Mutating an antibody Fv against a Bro-N domain-containing protein

Target, a Bro-N domain-containing protein from Rhodococcus rhodnii: MSTLERFRYQAADVRVVVLDDEPWFVLADLARVLEIKDVSRLASRLDDGVRQTHPIVDSLGRTQNPTIVSEPGMYEVVIRSDKPEAAAFRRWITSEVLPSIPGAAPGCCDRVSIPHAPPSGPSPCD

Starting Fv: VH: EVQLVESGGGLVQPGRSLRLSCAASGFNVQYHSIHWARQVPGKGLEWVSGIYASRGRTEYADSVKGRFAMSRDNAKNSLYLEMNSLRTEDTALYYCAKIPRSSPSGDEENEGVWGQGTTVTVSS VL: DIQMTQSPSSLSASVGDRVTITCRASQSISQFLSWYQQKPGKAPKLLINSASTLQSGVPPWFSGSGSGTDFTLTISSLQPEDFATYYCQQHFSNPWTFGQGTKVEIK

Here is the predicted structure of the unmutated complex.
């Protein structure tokens, strides 16, 4: 089952497709925030297992098939960015986006384990 | 080549336990949702359980909930189905399966595959 | 649970025939439908994903169409190796559910 969620980061929308309770980020939206112009080259550097295409209906009712990346794929994109704002963007994803998606949040923050390396966000899981 | 190979089936008495394994090759299990399905001879296919990619969350069919436990070992690139309190109606050929995802050409890890299955017979 | 109703349950056909198998979902599943071929003693083989996407290595005389609740698998010219049982399967939501199968037999 899939649903589309929209999150606002500053002036940009970040679209997240929830597939089987797993977040998948629209790659072009990540690239826009990180000021990466060549989305196709960005996608080609990712492991095949962290990317796919998915149908999304745009505001005009047309079906597009953008590249989406899994949560590990999102981290790979953000960690490899040399933009100074990448760390803040990652914190926003982990503190605001992931907790609002039920399947993405519960195992991280307060249930089974918290990785010793603390997150950069406002909570230990972030 | 993307492959799944099941093992661990056998003949067991009702009420006993059995553990099935699913060895994956050609893709990393940590990036994919993997499922168990089963087929009783002369009947159709039935979904049994699934494990989600990033968090390892599991879901189960109502008929097995509370009795079966699915797990994943990323280091061995393998999945397991622990089947407890087995009943005669659990007798089936059990498949491990990965559904394909849409991808640009050449993305091998997005290919779908079913294993050849492992037979579980629950009989006194 | 989403029920999948497949039609017909069996059919007889000759080599070269056009064969059409339909599948109806009890609620909309968008395009999240797969078609499988299964021969006796073998695992299901994926033919079509996302209602219409032909999988690698699947002969070009197979095609799929539909969205929402009504879906069709078409074999445009049946070959000797295509005598098998065909299943539709939704993966829109868990639990996955399958059609009851369509057995395609030689006339």
């Amino acid at each position: 089952m899939s649903t589309l969620e929209r999150f606002r980061y500053q002036a940009a929308d970040v679209r997240v497709v929830v597939l089987d309770d797993e977040p998948w980020f629209v790659l072009a939206d990540l690239a826009r925030v990180l000021e990466i112009k060549d989305v196709s080259r960005l996608a080609s550097r990712l492991d095949d297992g962290v990317r796919q295409t998915h149908p999304i209906v745009d505001s005009l009712g047309r079906t597009q098939n953008p590249t989406i990346v899994s949560e590990p794929g999102m981290y790979e994109v953000v960690i490899r960015s040399d933009k100074p704002e990448a760390a803040a963007f990652r914190r926003w994803i982990t503190s605001e986006v992931l907790p609002s998606i039920p399947g993405a949040a519960p195992g991280c923050c307060d249930r089974v384990s918290i990785p010793h390396a603390p997150p950069s966000g406002p909570s230990p899981c972030d | 080549e993307v492959q799944l190979v099941e093992s661990g089936g056998g003949l067991v008495q009702p009420g006993r336990s059995l553990r099935l394994s699913c060895a994956a090759s050609g893709f990393n299990v940590q990036y994919h949702s993997i499922h168990w399905a089963r087929q009783v001879p002369g009947k159709g296919l039935e979904w049994v359980s699934g494990i989600y990619a990033s968090r390892g969350r599991t879901e189960y069919a109502d008929s097995v909930k509370g009795r079966f436990a699915m797990s994943r070992d990323n280091a061995k690139n393998s999945l397991y189905l622990e089947m407890n309190s087995l009943r005669t109606e659990d007798t089936a050929l059990y498949y491990c399966a990965k559904i394909p995802r849409s991808s640009p050409s050449g993305d091998e890890e997005n290919e779908g595959v079913w294993g050849q299955g492992t037979t579980v017979t629950v009989s006194s | 649970d989403i029920q999948m109703t497949q039609s017909p349950s069996s059919l007889s056909a000759s080599v070269g025939d056009r064969v059409t198998i339909t599948c109806r979902a009890s609620q909309s599943i968008s395009q999240f439908l797969s078609w499988y071929q299964q021969k006796p003693g073998k695992a299901p083989k994926l033919l079509i994903n996302s209602a219409s996407t032909l999988q690698s290595g699947v002969p070009p005389w197979f095609s799929g169409s539909g969205s929402g609740t009504d879906f069709t698998l078409t074999i445009s010219s049946l070959q000797p190796e295509d005598f098998a049982t065909y299943y539709c399967q939704q993966h829109f939501s868990n639990p996955w559910t399958f059609g009851q199968g369509t057995k395609v037999e030689i006339k």

The starting Fv covered the target's acidic D20–D21–E22 stretch, W24, the segment from D47 to H54, and helical E71 and P72. Binder residues are marked HC (heavy chain) or LC (light chain) and numbered sequentially along each chain; unmarked residues are the target's. Every structure and outcome here was computed rather than measured. Each step mutated the template, the best design up to that point.

1. HC R101L, S102T and P104S altered CDR-H3. HC R101 had rested against target W24 and Q52 and hydrogen-bonded to the G49 backbone, while the other two touched T53. With these mutations, the target was predicted to find the binder a far looser partner. No reliable pose emerged. Leucine lacks arginine's reach and side-chain hydrogen bonds, a possible cause.

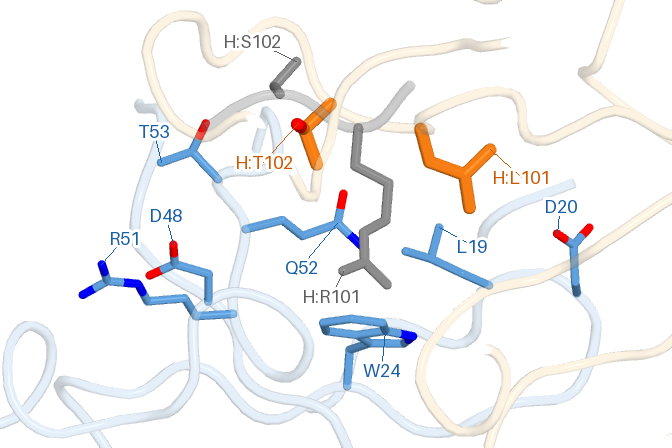
HC R101L and S102T overlaid near target W24, Q52 and T53, with old side chains gray, new ones orange and target residues blue. Dashes in these pictures mark polar contacts in a single prediction; the description keeps to bonds found in a majority of the models.

2. HC A53P and D107S came with LC S30D and Q31I. HC A53 had bonded to target E22 through its backbone, and HC D107 had paired with R51 beside the like-charged D48. LC Q31 had touched P55, and LC S30 nothing steadily. The calculations registered an improvement, and this became the template. In a shifted pose, HC P53 lay against target P72 and HC S54 bonded to E71; the other new residues made no lasting contact. Ring-to-ring packing and less acid near D48 may both have helped.

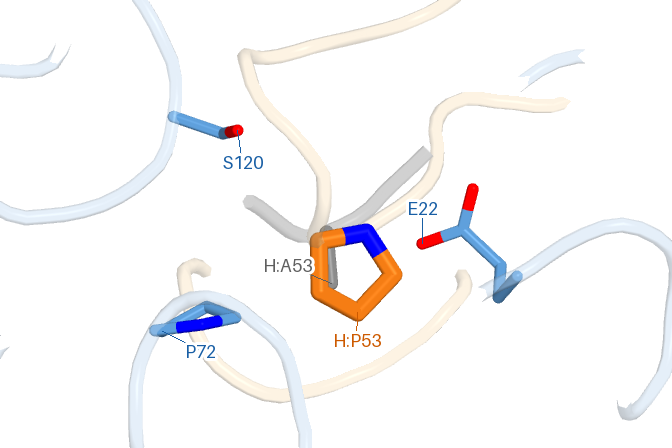
HC A53P beside target E22 and P72.

3. HC H32N, R101L and S102T were combined. HC H32 had grazed target G49, HC R101 had held W24, G49 and Q52, and HC S102 had bonded to D20. Our calculations indicated that the set strongly disfavored complex formation. The placement was uncertain, and the two mutations shared with step 1 were the natural suspects.

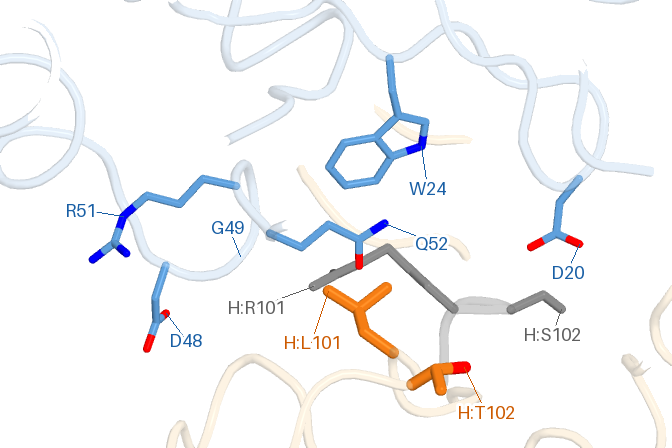
HC R101L and S102T overlaid near target D20, W24 and Q52.

4. HC S102T was joined by LC F32L and F92L. The serine had bonded to target D20, and both phenylalanines had leaned on M1. After these mutations the binder was predicted to bind tighter, and it became the template. As the pose shifted, HC T102 bonded to target Q52 and H54, LC L32 met L19, LC L92 made a backbone bond with D21, and HC H35 bonded to D20. Threonine's methyl adds packing surface while its hydroxyl still bonds, though credit could not be divided. Its tolerance here pointed to HC R101L as the earlier problem.

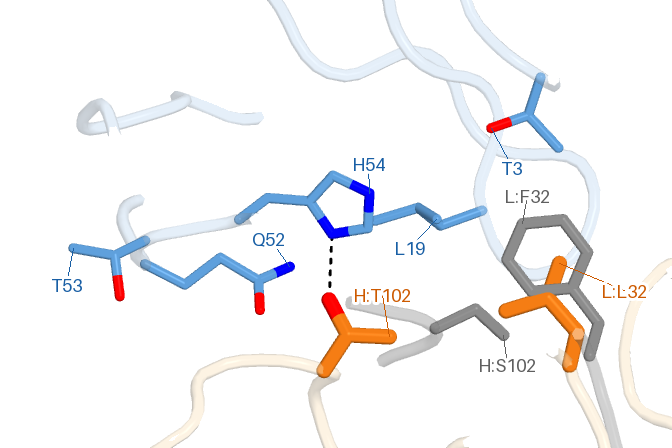
HC S102T and LC F32L among target L19, Q52 and H54.

5. HC Y31R, S54R and R101T came with LC S28K. HC Y31 had nestled against target D47, G49, V50 and P72, HC S54 had bonded to E22 and E71, and HC R101 had held W24, G49 and Q52. LC S28 had brushed M1. The target was predicted to hold this variant much more loosely. No dependable pose was found; added positive charge apparently could not replace side chains that fitted.

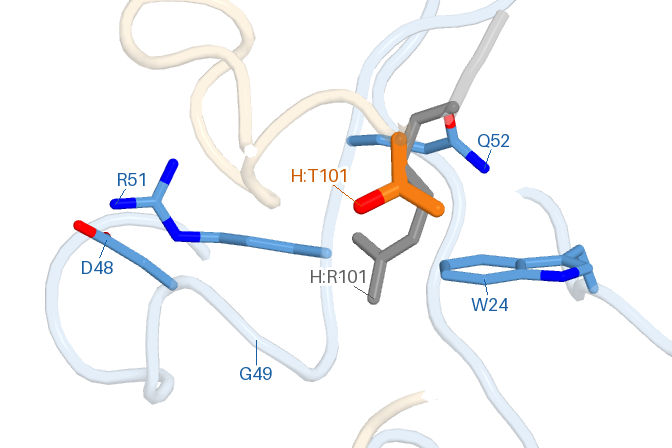
HC R101T overlaid near target W24, G49 and Q52.

6. HC Y52R and G56Y came with LC W96N. HC Y52 had lain against target D20 and E22, HC G56 had skimmed S120, and LC W96 had bonded to D20. The computed result was a large regression. HC R52 formed salt bridges with both acids and HC Y56 grazed D110–V112, but the pose shifted, and LC N96, HC H35 and HC I99 all lost their hold on D20. The new bridges probably did not repay that loss.

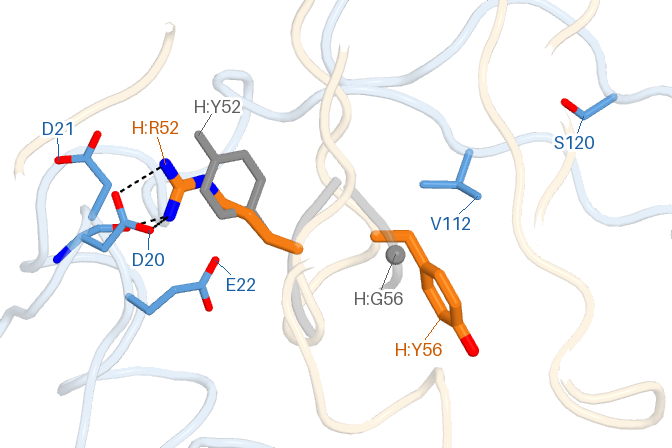
HC Y52R and G56Y near target D20, E22 and V112.

7. HC Y52W, T58I and S107D came with LC S28A. Only HC Y52, against target D20 and E22, had made firm contact. Our calculations indicated that these mutations disfavored the complex. HC W52 kept only E22, and HC I58 brushed C108 and C109. HC T102 picked up D20, but HC H35 and I99 let it go. The larger ring may have displaced them.

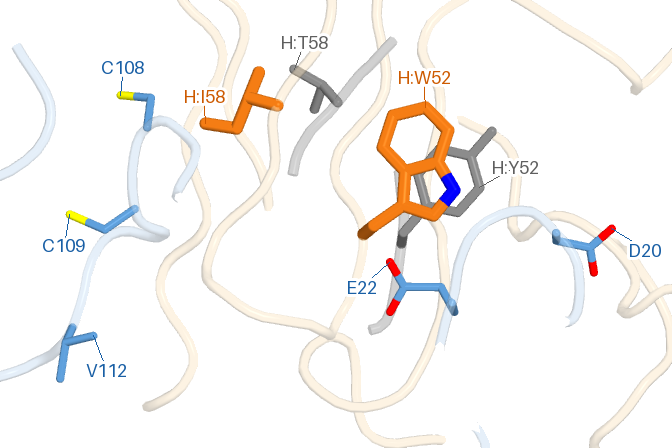
HC Y52W and T58I near target D20, E22, C108 and C109.

8. HC R55N, S103N and N110Y were introduced. HC R55 had formed a salt bridge with target E71 and bonded to the A104 backbone, HC S103 had bonded to Q52 and T53, and HC N110 had no stable partner. Afterward, the binder was expected to bind far more loosely. Its position was unresolved. Asparagine, short and neutral, could not have reproduced the E71 bridge, which may have mattered.

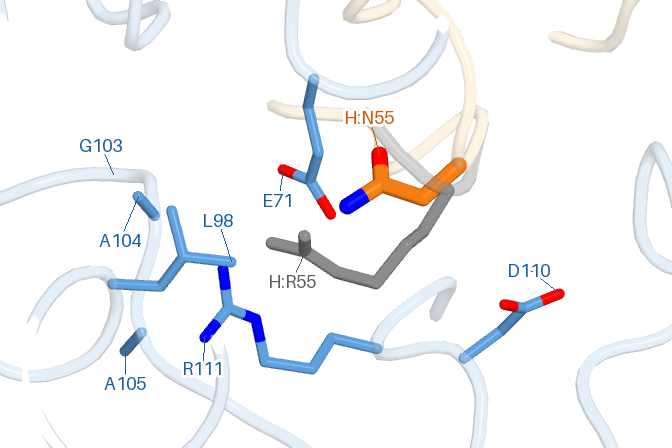
HC R55N overlaid near target E71 and A104.

9. HC P53V, R57Y and R101L were made together. HC P53 had touched target E22 and P72; HC R57 had bridged to E22 and bonded to the D21 and G103 backbones; HC R101 had held W24, G49 and Q52. The target was expected to find this a much looser partner. No trustworthy pose appeared, plausibly because two well-connected arginines went at once.

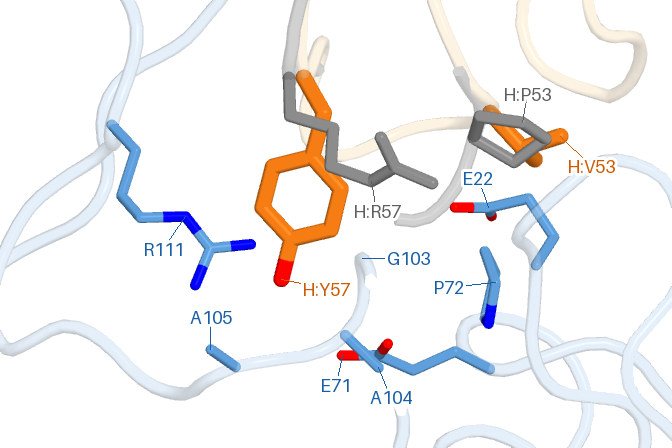
HC R57Y and P53V overlaid near target E22, P72 and G103.

10. HC H32D, S54H and I99N replaced residues that had, respectively, grazed target G49, bonded to E22 and E71, and pressed against D20. The prediction was a regression from the template. In a different pose, HC D32 sat near the like-charged D47, HC H54 lacked steady contact, and HC N99 just reached D48. Repulsion and loss of the compact hydroxyl were plausible causes.

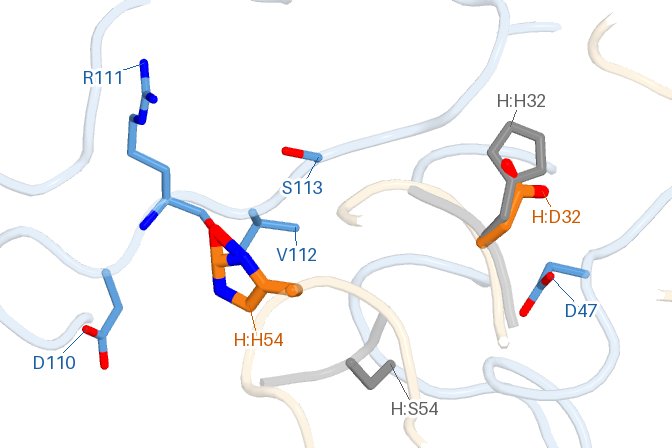
HC S54H and H32D with target D47 and D110–S113.

11. HC Y31F, R57Y and S103R changed the residues facing target V50 and P72, E22, and Q52 and T53, respectively. Our calculations indicated that they strongly disfavored binding. The model offered no credible pose. Phenylalanine retains the aromatic ring, so the lost salt bridge or the bulk at HC 103 seemed likelier causes.

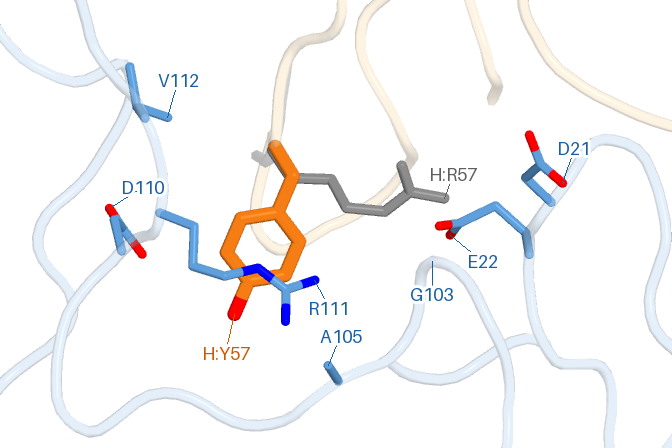
HC R57Y overlaid near target D21, E22 and G103.

12. HC Y31R, G56R and S103L were combined. HC Y31 had covered target D47, G49, V50 and P72, HC G56 had skimmed S120, and HC S103 had bonded to Q52 and T53. After these mutations, predicted binding was far weaker. The Fv docked differently, with neither new arginine engaged and HC L103 against target R45. Losing both ring and hydroxyl probably undid the original fit.

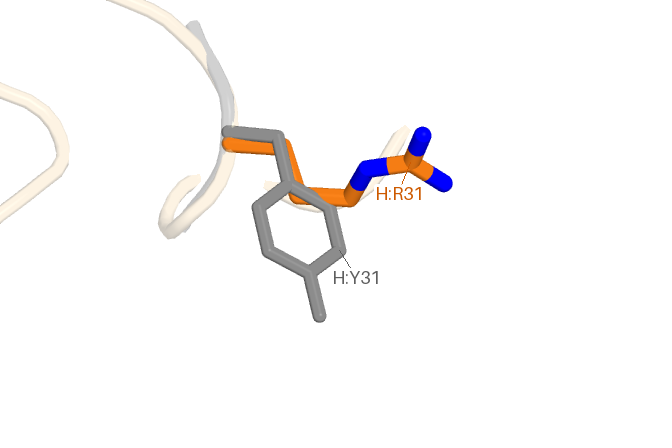
HC Y31R, with no target residue near enough to draw.

13. HC R55L, T58V, R101Y and P104Q came next. The arginines had gripped target E71 and A104, and W24, G49 and Q52; HC P104 had brushed T53, and HC T58 was free. The target was predicted to find this a looser partner. The Fv relocated, putting HC L55 against target E5 and I101, and HC Y101 against Y9 and W92. This greasier contact apparently did not match the arginines' network.

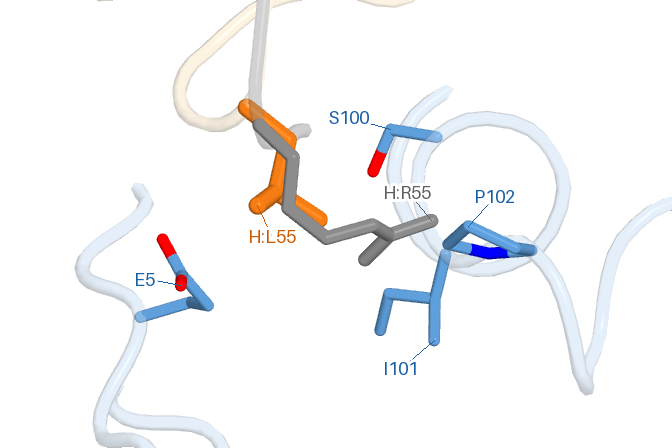
HC R55L near target E5 and I101.

14. HC Y31R, S54A and R57E came with LC S28I. HC Y31 had covered the patch around target V50, HC S54 and R57 had both bonded to E22, and LC S28 had grazed M1. The computed outcome was a steep regression. No convincing pose resulted. Alanine has no hydroxyl, and a glutamate at HC 57 would probably repel E22.

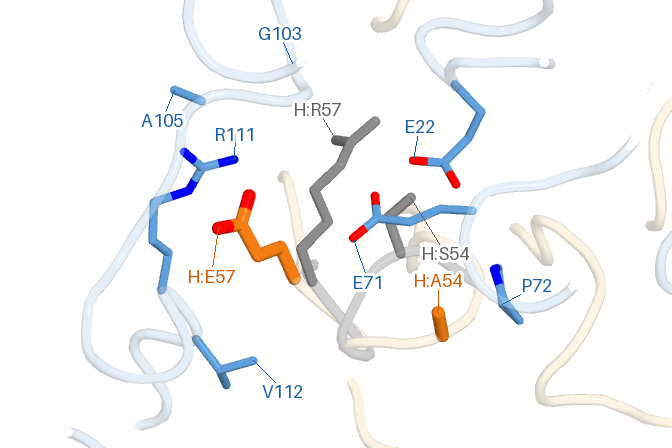
HC R57E and S54A overlaid near target E22 and E71.

15. HC Y31E, R55S and T102G replaced residues that had engaged the target's V50 patch, E71 and A104, and Q52 and H54, respectively. Our calculations indicated that they strongly disfavored complex formation. In another pose, HC E31 only skimmed target D47, HC S55 was unengaged, and HC G102 made a backbone bond with R45. Stripping three anchors together probably released the site.

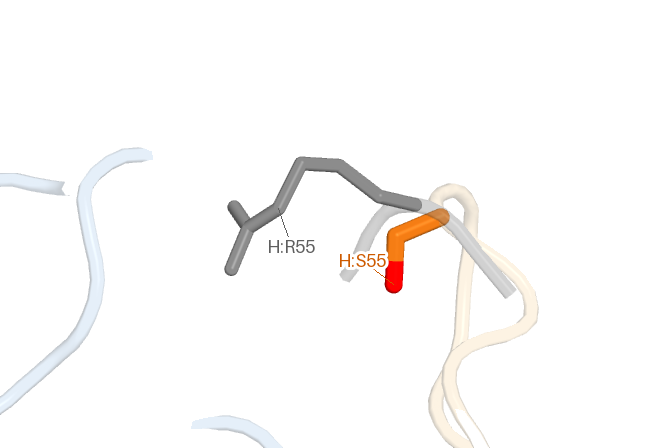
HC R55S, with no target residue within drawing range.

The best design came from step 4, carrying HC A53P, S102T and D107S and LC S30D, Q31I, F32L and F92L. It was predicted to bind far better than the start, with moderate confidence in its interface.

Final Fv: VH: EVQLVESGGGLVQPGRSLRLSCAASGFNVQYHSIHWARQVPGKGLEWVSGIYPSRGRTEYADSVKGRFAMSRDNAKNSLYLEMNSLRTEDTALYYCAKIPRTSPSGSEENEGVWGQGTTVTVSS VL: DIQMTQSPSSLSASVGDRVTITCRASQSIDILLSWYQQKPGKAPKLLINSASTLQSGVPPWFSGSGSGTDFTLTISSLQPEDFATYYCQQHLSNPWTFGQGTKVEIK

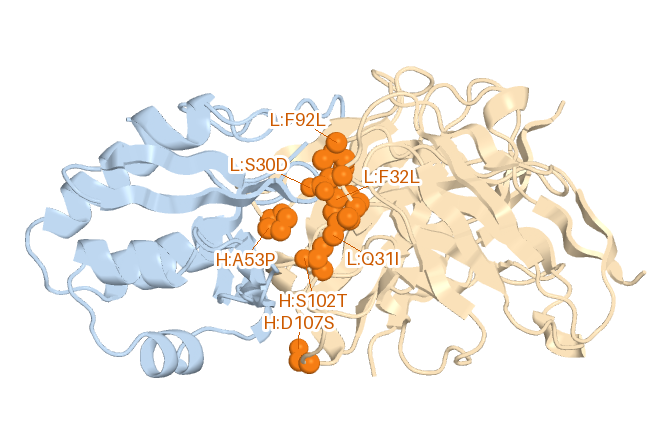
The final complex, with target pale blue, binder pale orange and mutated side chains as orange spheres.

Mutations always came in groups, so single-position preferences remained inferences. The predictions favored arginine at HC 101 against target W24, G49 and Q52, an aromatic tyrosine at HC 31 over V50 and P72, and proline at HC 53 beside P72. Target E22 and E71 suited a small hydroxyl at HC 54 and arginines at HC 55 and 57. Target D20 was best enclosed by HC H35, Y52 and I99 with LC W96. The Q52–H54 stretch suited small hydroxyls at HC 102 and 103, with leucines at LC 32 and 92 near L19 and D21. The predictions argued against removing those arginines, enlarging the serines at HC 54 and 103, placing acids near E22 or D47, and trading fitted aromatic rings for charge.